The target is ribosome hibernation promoting factor from Xanthomonadales, possibly a single domain of it.

Target sequence: MNLTISGHQLDITDALKSYAQSKMLRLVEPFEKVIDMHVIMGTEKLAQYAEATVNLRGKTVFAKAEGQDAYAAIDGLVDKLDRQLVRHKERVSEHRSTVADGFDL

Starting binder sequence: MSEEERRREYEEILEALYKHYKFLKGEPRKISLEEFREYIRKIEDVDALAEEFAEQFIKRTPDYFDDEDDVEDLRNFYRRHFGRVRKFLRQ

Co-folded model of the target and the binder:
Amino acid sequence: MNLTISGHQLDITDALKSYAQSKMLRLVEPFEKVIDMHVIMGTEKLAQYAEATVNLRGKTVFAKAEGQDAYAAIDGLVDKLDRQLVRHKERVSEHRSTVADGFDL
Amino acid sequence: MSEEERRREYEEILEALYKHYKFLKGEPRKISLEEFREYIRKIEDVDALAEEFAEQFIKRTPDYFDDEDDVEDLRNFYRRHFGRVRKFLRQ
């Protein structure tokens, strides 16, 4: 699984990169179908933002968050992506649950 | 920031956009990364393309957006990055 972290008008320190890597990898750990992720972090006026493209087999997920600093932006990004990934997993489980009602699995 | 770091940054953004393109267009419309560079370089109306991509993305993922702010974030993502990468490729 590949993770790329890029900056725009924001110098990504080693500490910030490690924080983003840890949060993103922990986020996707329960979701075995993640192929790669691309995180873009940047600055707009008084806010910092983080955007992510997460590729699953046959699906792409996108989210963006802003914060007063990059760490806050990453935290918000992870929360949004988590909700989207949970929704994806629930839909797969909903279909399997419907089939499983026919079998005791 | 060094010139080499700036180029790496734009290349990584280009690759992110390319993954969106492949998701939205699929086969048989799939093109190589080099062909995608020319696709971006030749954009005449970034705002129109951004709207098209956002509409296609929302259509493919209707349940994953909580509100209109999330949709606007997607439009702005395309508008910002198509514009920046096009400018970079035309230099």

Every structure and every effect on binding described here is a computational prediction, not a measurement.

## Round 1

Problem: Up, down or flat: binding after F23R, T61E and F77Q?

Solution: Sharply down, by prediction, with no reliable bound pose. In the starting binder, Phe23 (helix 1) rests against target Lys59 and Thr60, loop residue Thr61 grazes the same pair, and Phe77 (helix 4) lies against target Glu51 and Phe62. Trading two aromatic rings for polar groups may remove important nonpolar contact, though no single substitution can be blamed.

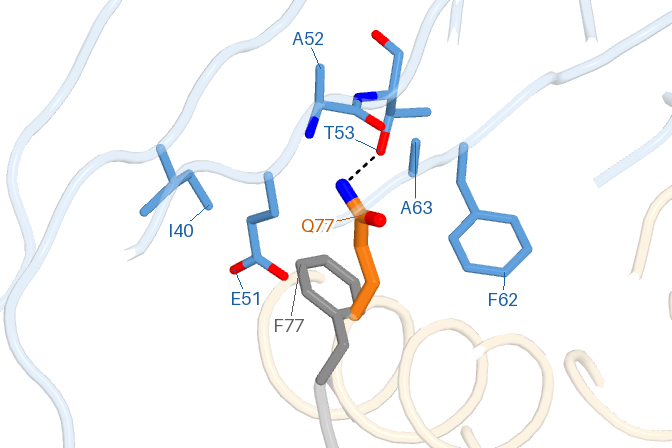
F77Q is shown near target Glu51 and Phe62, with the old side chain gray, the new one orange and target residues blue. These views use one predicted model apiece and draw its polar contacts as dashes; the discussion ignores those that don't recur across predictions.

## Round 2

Problem: Briefly, what do E9K, F23L and R84K do to binding?

Solution: They impair it in the model. In helix 1, Lys9 hydrogen-bonds to the backbone of target Gly7, while Leu23 leaves target Lys59 and Thr60 for Leu105. In helix 4, Lys84 keeps arginine's contacts with target His8. Binder His20 also loses target Phe62, so weaker packing around that strand may outweigh the new bond.

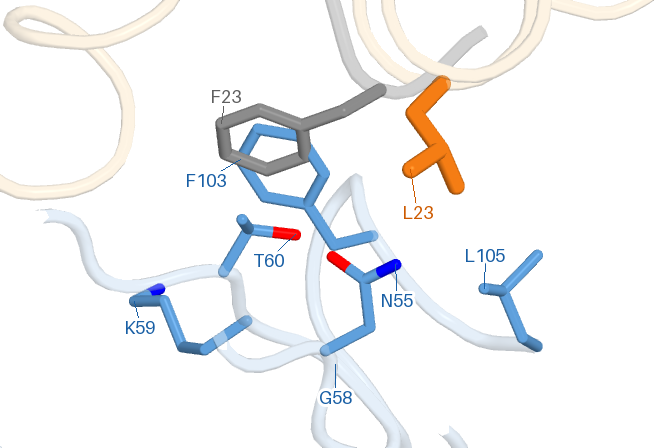
F23L is shown with target Lys59, Thr60 and Leu105.

## Round 3

Problem: Do K19D, Y64W and F77E bring stronger binding than the working design has?

Solution: No, predicted binding weakens greatly, and the binder cannot be placed with confidence. Binder Lys19 (helix 1) had a salt bridge to target Asp36, and loop residue Tyr64 hydrogen-bonded to target His88. The new Asp19 and Glu77 would face target Asp36 and Glu51, so charge repulsion is a plausible cause.

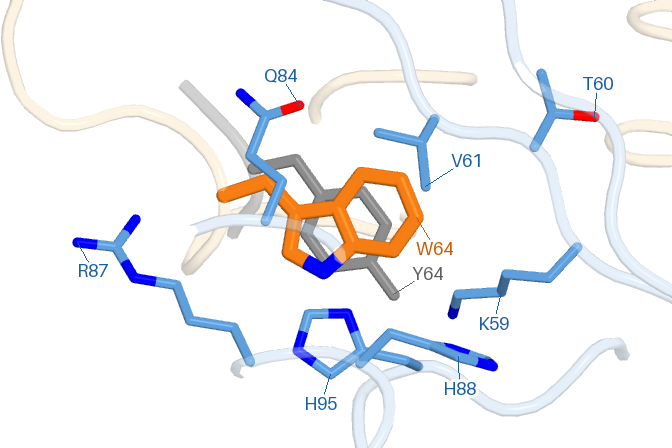
Y64W is shown with target Lys59, Val61, Gln84, Arg87 and His88.

## Round 4

Problem: If E9N, F57M and F77M were the only differences from the working design, would binding stay the same?

Solution: No, it is expected to fall steeply, and the pose becomes uncertain. Binder Glu9 touched target Gly7, while Phe57 (helix 3) and Phe77 both met target Phe62. Methionine is still hydrophobic, which hints that flat, rigid rings matter here.

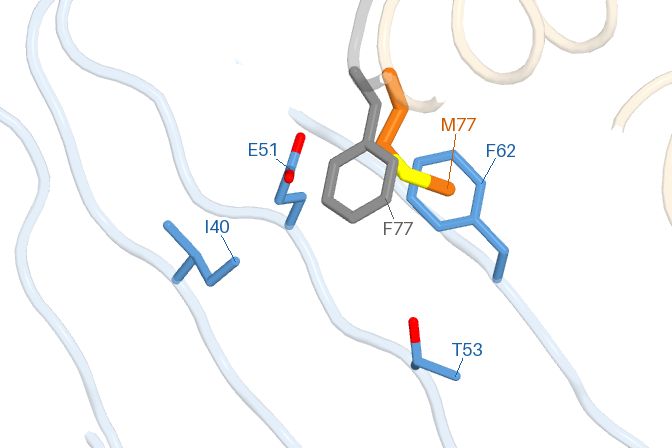
F77M is shown with target Ile40, Glu51, Thr53 and Phe62.

## Round 5

Problem: Is binding up, down or flat after K19R, R80V and H81I?

Solution: Far down in the model, which finds no dependable pose. Arg19 keeps its positive charge, but binder helix 4 gives up Arg80's salt bridges to target Glu44 and Glu51 and His81's hydrogen bond to Glu51. Nonpolar replacements probably leave this acidic patch without partners.

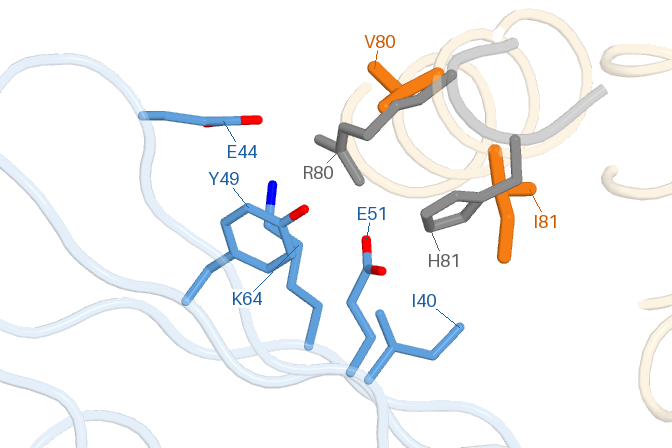
R80V and H81I are laid onto the earlier design's pose, near target Ile40, Glu44 and Glu51.

## Round 6

Problem: In brief, how do E12R, F23W and Y64T affect binding?

Solution: They are predicted to impair it, and the pose shifts. Binder Arg12 (helix 1) loses glutamate's hydrogen bond to target Ser6. The smaller Thr64 keeps target Lys59 and Val61 but no longer reaches the helix bearing Gln84 and His88. Binder Trp23 adds hydrogen bonds to target Asn55 and Thr60, apparently too little to compensate.

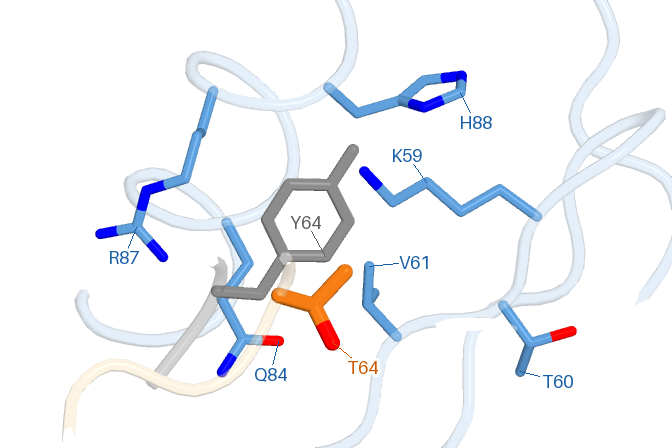
Y64T is shown with target Lys59, Val61, Gln84 and His88.

## Round 7

Problem: Do K19M, R60Y and D73Q strengthen binding?

Solution: No, computed binding is much weaker, with no trustworthy pose. Binder Arg60 (helix 3) had a backbone hydrogen bond with target Lys59. Neutralizing binder Lys19 and Asp73 (helix 4) removes salt bridges to target Asp36 and Lys80, which may account for the drop.

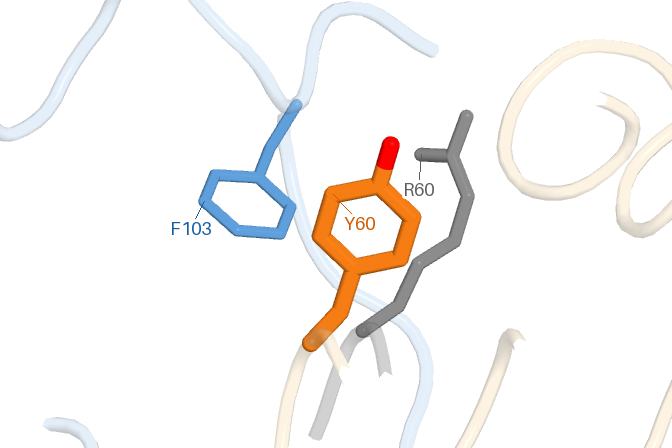
R60Y is shown with target Phe103.

## Round 8

Problem: With E12N, F65W and L74R as the only changes, would binding hold steady?

Solution: No, a large decrease is predicted, and no convincing complex forms. Binder Glu12 bonded to target Ser6. Binder Leu74 (helix 4) lay against target Phe62, which loop residue Phe65 brushed. Extra bulk and a charge beside that ring could disrupt its hydrophobic surroundings.

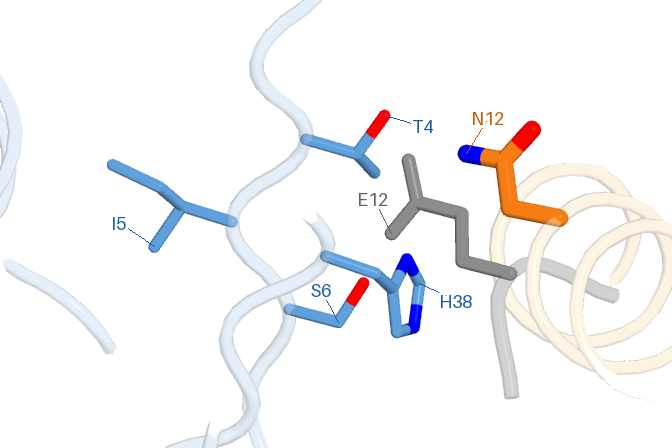
E12N is shown with target Thr4, Ser6 and His38.

## Round 9

Problem: Up, down or flat: binding after E9Q, E12D and I31L?

Solution: Up, by prediction, and this becomes the working design. Binder Gln9 still touches target Gly7, and the shorter Asp12 keeps the hydrogen bond to target Ser6. Binder Leu31, in a loop, now reaches target Leu105, while binder Tyr21 gains Phe103 and Leu105. Gripping the target's hydrophobic tail may help, but the three substitutions share the credit.

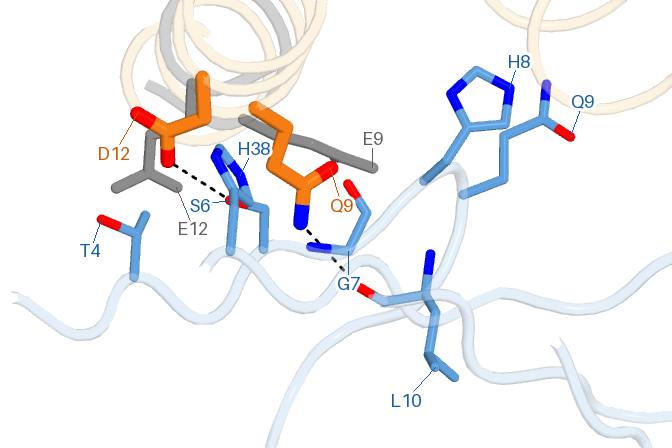
E12D and E9Q are shown along target Thr4 to Leu10.

## Round 10

Problem: Briefly, what does D63G do to binding?

Solution: It improves modelled binding and is carried forward. This binder loop position gives up a salt bridge to target Arg91 and a backbone hydrogen bond to Arg87, and binder Tyr21 releases the tail. In exchange, binder Pro62 bonds through its backbone to target Arg91, and binder Ile13 and His20 regain target Ile40 and Phe62. Glycine's flexibility may let the binder settle more closely.

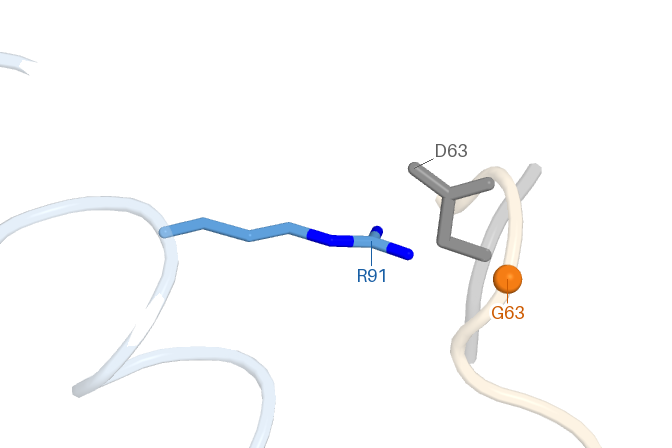
D63G is shown with target Arg91.

## Round 11

Problem: Does L33F give stronger binding than the working design has?

Solution: No, predicted binding weakens. Neither side chain at this helix 2 position steadily touches the target, so the effect is probably indirect. Binder Tyr21 recovers the tail, but binder Ile13, Phe65 and Asp73 lose target Ile40, Phe62 and Lys80, respectively.

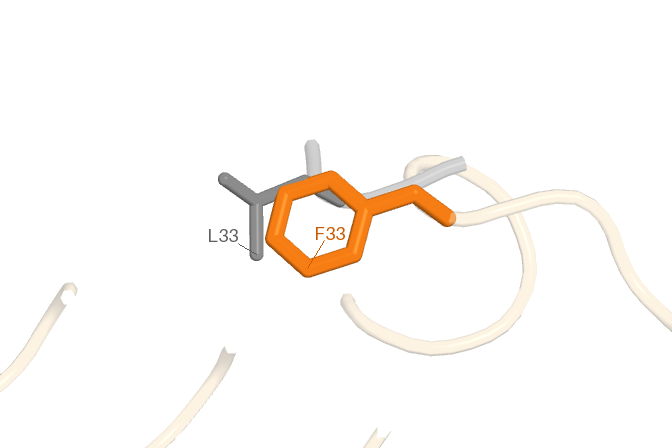
L33F is shown with no target residue close enough to draw.

## Round 12

Problem: If G63E were the only change, would binding stay the same?

Solution: No, it is expected to decrease. Where glycine made only glancing contact, binder Glu63 forms a salt bridge with target Lys59 and a backbone hydrogen bond to Arg87. However, binder Arg60 and Pro62 lose their backbone bonds to target Lys59 and Arg91. The new contacts seem to come at the neighbors' expense.

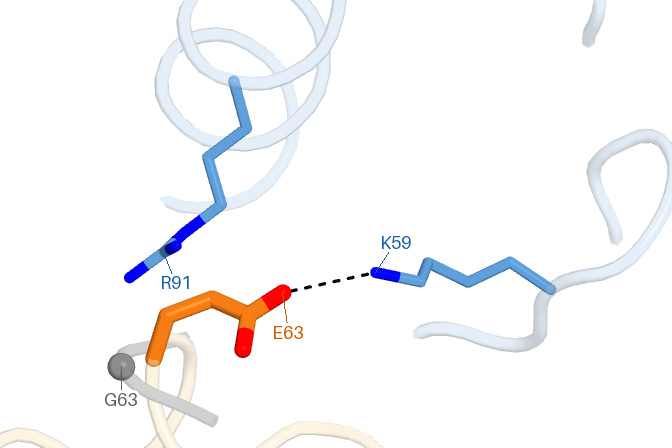
G63E is shown with target Lys59 and Arg91.

## Round 13

Problem: Is binding up, down or flat after Y10T, A16Y and P62Q?

Solution: Far down, as computed. Binder Gln62 keeps proline's backbone bond, but Thr10 (helix 1) loses target His8. Binder Tyr16 extends beyond alanine's contact with target His38 to Ile40 and Thr53, adding hydrogen bonds, while binder Asp12 loses target Thr4 and Ser6. The large ring may prop helix 1 away from that strand.

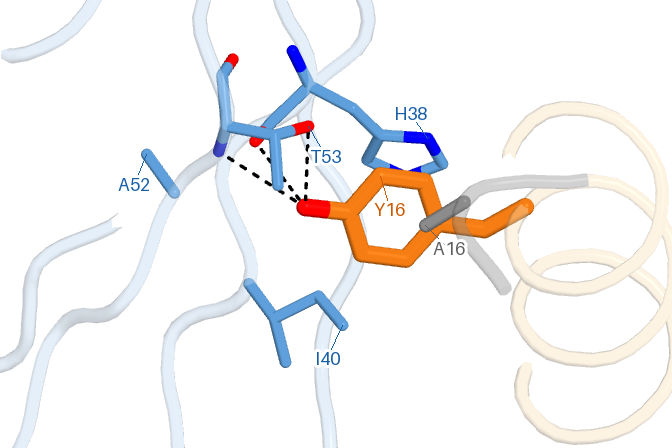
A16Y is shown with target His38, Ile40 and Thr53.

## Round 14

Problem: In brief, how does D12Q affect binding?

Solution: It impairs predicted binding. Binder Gln12 still hydrogen-bonds to target Ser6 but no longer nestles against Thr4 and Ser6. Binder Tyr10 and Asp73 also lose target His8 and Lys80. This substitution comes alone, suggesting that a short acidic side chain fits better here.

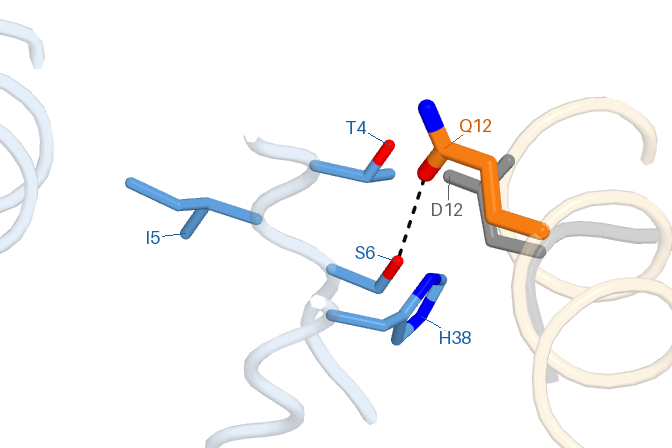
D12Q is shown with target Thr4, Ile5, Ser6 and His38.

## Round 15

Problem: Do Y64D, D69E and R84F bring stronger binding?

Solution: Yes, stronger binding is predicted, and all three join the working design. Binder Asp64 trades tyrosine's broad contacts for a salt bridge to target Lys59, while Glu69 (helix 4) stays clear of the target. Binder Phe84 gives up arginine's hydrogen bonds to lie against target His8 and Gln9, and binder Gln9 gains bonds to the backbone of target Gln9 and Leu10. Either site could explain the gain.

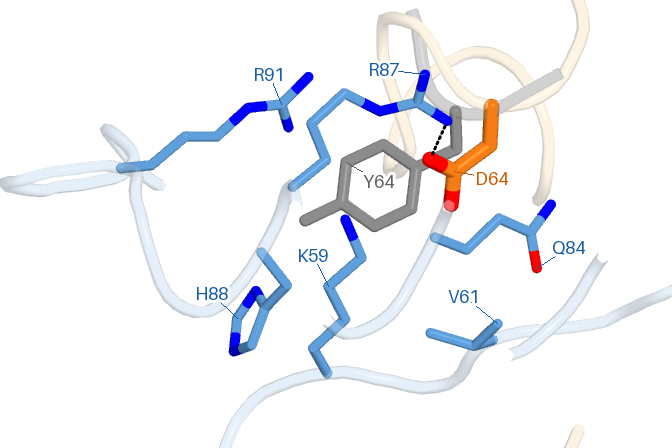
Y64D is shown with target Lys59, Val61, His88 and Arg91.

## Round 16

Problem: If G63E were the only difference from this updated working design, would binding stay the same?

Solution: Yes, about the same in the model, so glycine stays. Binder Glu63 adds salt bridges to target Lys59 and Arg91, but binder Tyr21 lets go of the tail. The substitution was harmful in round 12, so its cost appears to depend on its surroundings, perhaps on position 64.

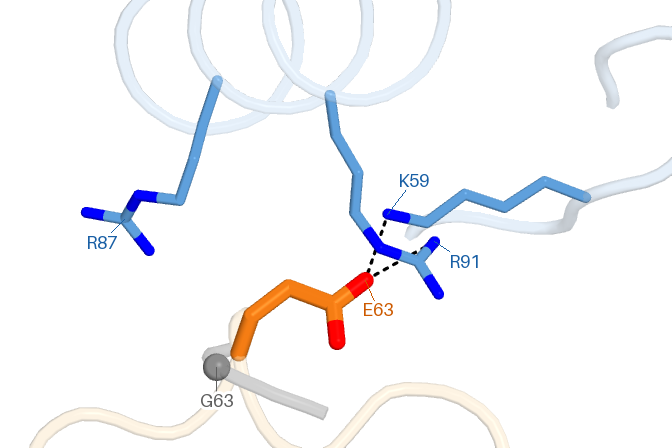
G63E is shown with target Lys59, Arg87 and Arg91.

## Round 17

Problem: Up, down or flat: binding after Y39K?

Solution: Roughly flat, by prediction, and tyrosine stays. Binder Tyr39 (helix 2) touches target Leu105, whereas lysine makes no lasting contact. This peripheral contact seems dispensable.

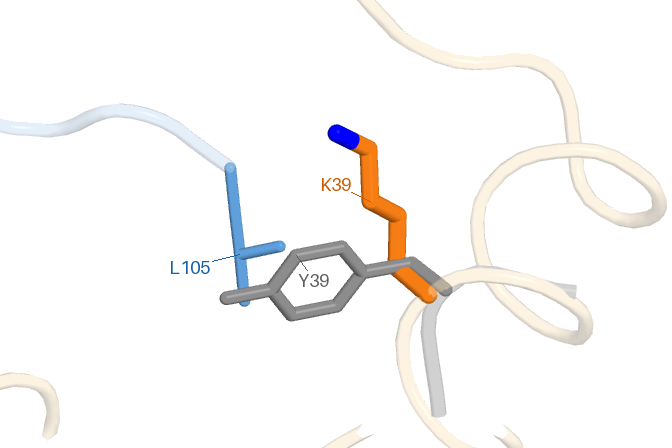
Y39K is shown with target Leu105.

## Round 18

Problem: Briefly, what do I13W, E27L and F77H do to binding?

Solution: They severely impair computed binding, and the pose moves. Binder Trp13 (helix 1) keeps target His8 and Ile40, loop residue Leu27 makes no steady contact, and His77 hydrogen-bonds to target Glu51 while still meeting Phe62. Binder Gln9, however, loses target Gly7 and its bond to target Gln9. Tryptophan's bulk or histidine's polarity may unseat the binder.

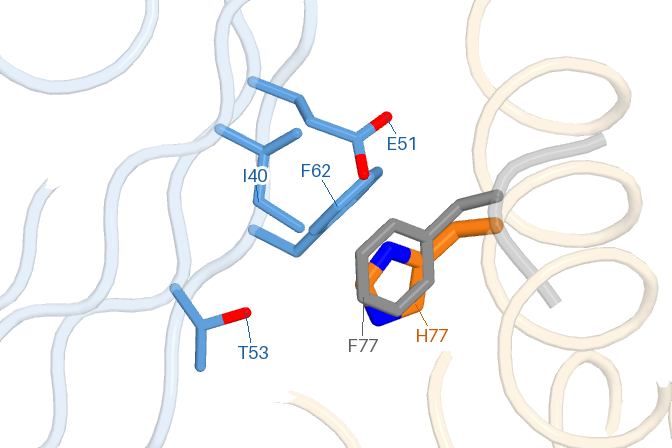
F77H is shown with target Ile40, Glu51, Thr53 and Phe62.

## What the predictions favor

The best design comes from round 15 and carries E9Q, E12D, I31L, D63G, Y64D, D69E and R84F. Its interface is modelled with confidence, and its predicted binding is far better than the starting binder's.

Final binder sequence: MSEEERRRQYEDILEALYKHYKFLKGEPRKLSLEEFREYIRKIEDVDALAEEFAEQFIKRTPGDFDDEEDVEDLRNFYRRHFGFVRKFLRQ

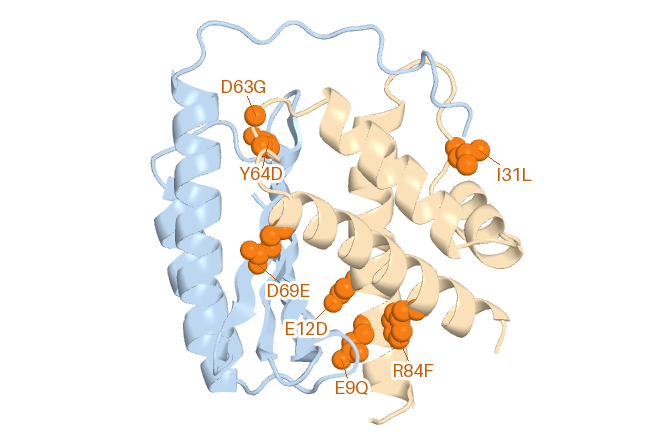
The final complex is shown with the target pale blue, the binder pale orange and the side chains that differ from the start as orange spheres.

The predictions favor hydrophobic cover for target Phe62, supplied by binder Phe57, Phe65, Leu74 and Phe77, with Phe23 against the neighboring Lys59 and Thr60. Every variant replacing Phe77 fares far worse, though each carries other substitutions too. Around this core, the favored design matches charges: binder Lys19 with target Asp36, Arg80 with Glu44 and Glu51, Asp64 with Lys59, and Asp70 and Asp73 with Lys80 and Lys64. Binder His81 adds a hydrogen bond to target Glu51.

Along the target's first strand and the loop after it, the models favor binder Asp12 at Ser6, Gln9 bonding to the backbone, and Ile13 and Phe84 against His8. The clearest single-substitution evidence supports binder Asp12, Leu33 and Gly63. Contacts with the target's tail come and go without tracking the outcome.

The predictions argue against stripping charged partners from the target, placing acids opposite its acids, and, more tentatively, putting large rings at binder positions 13 and 16. A new hydrogen bond or salt bridge is not expected to help when it displaces the contacts around it.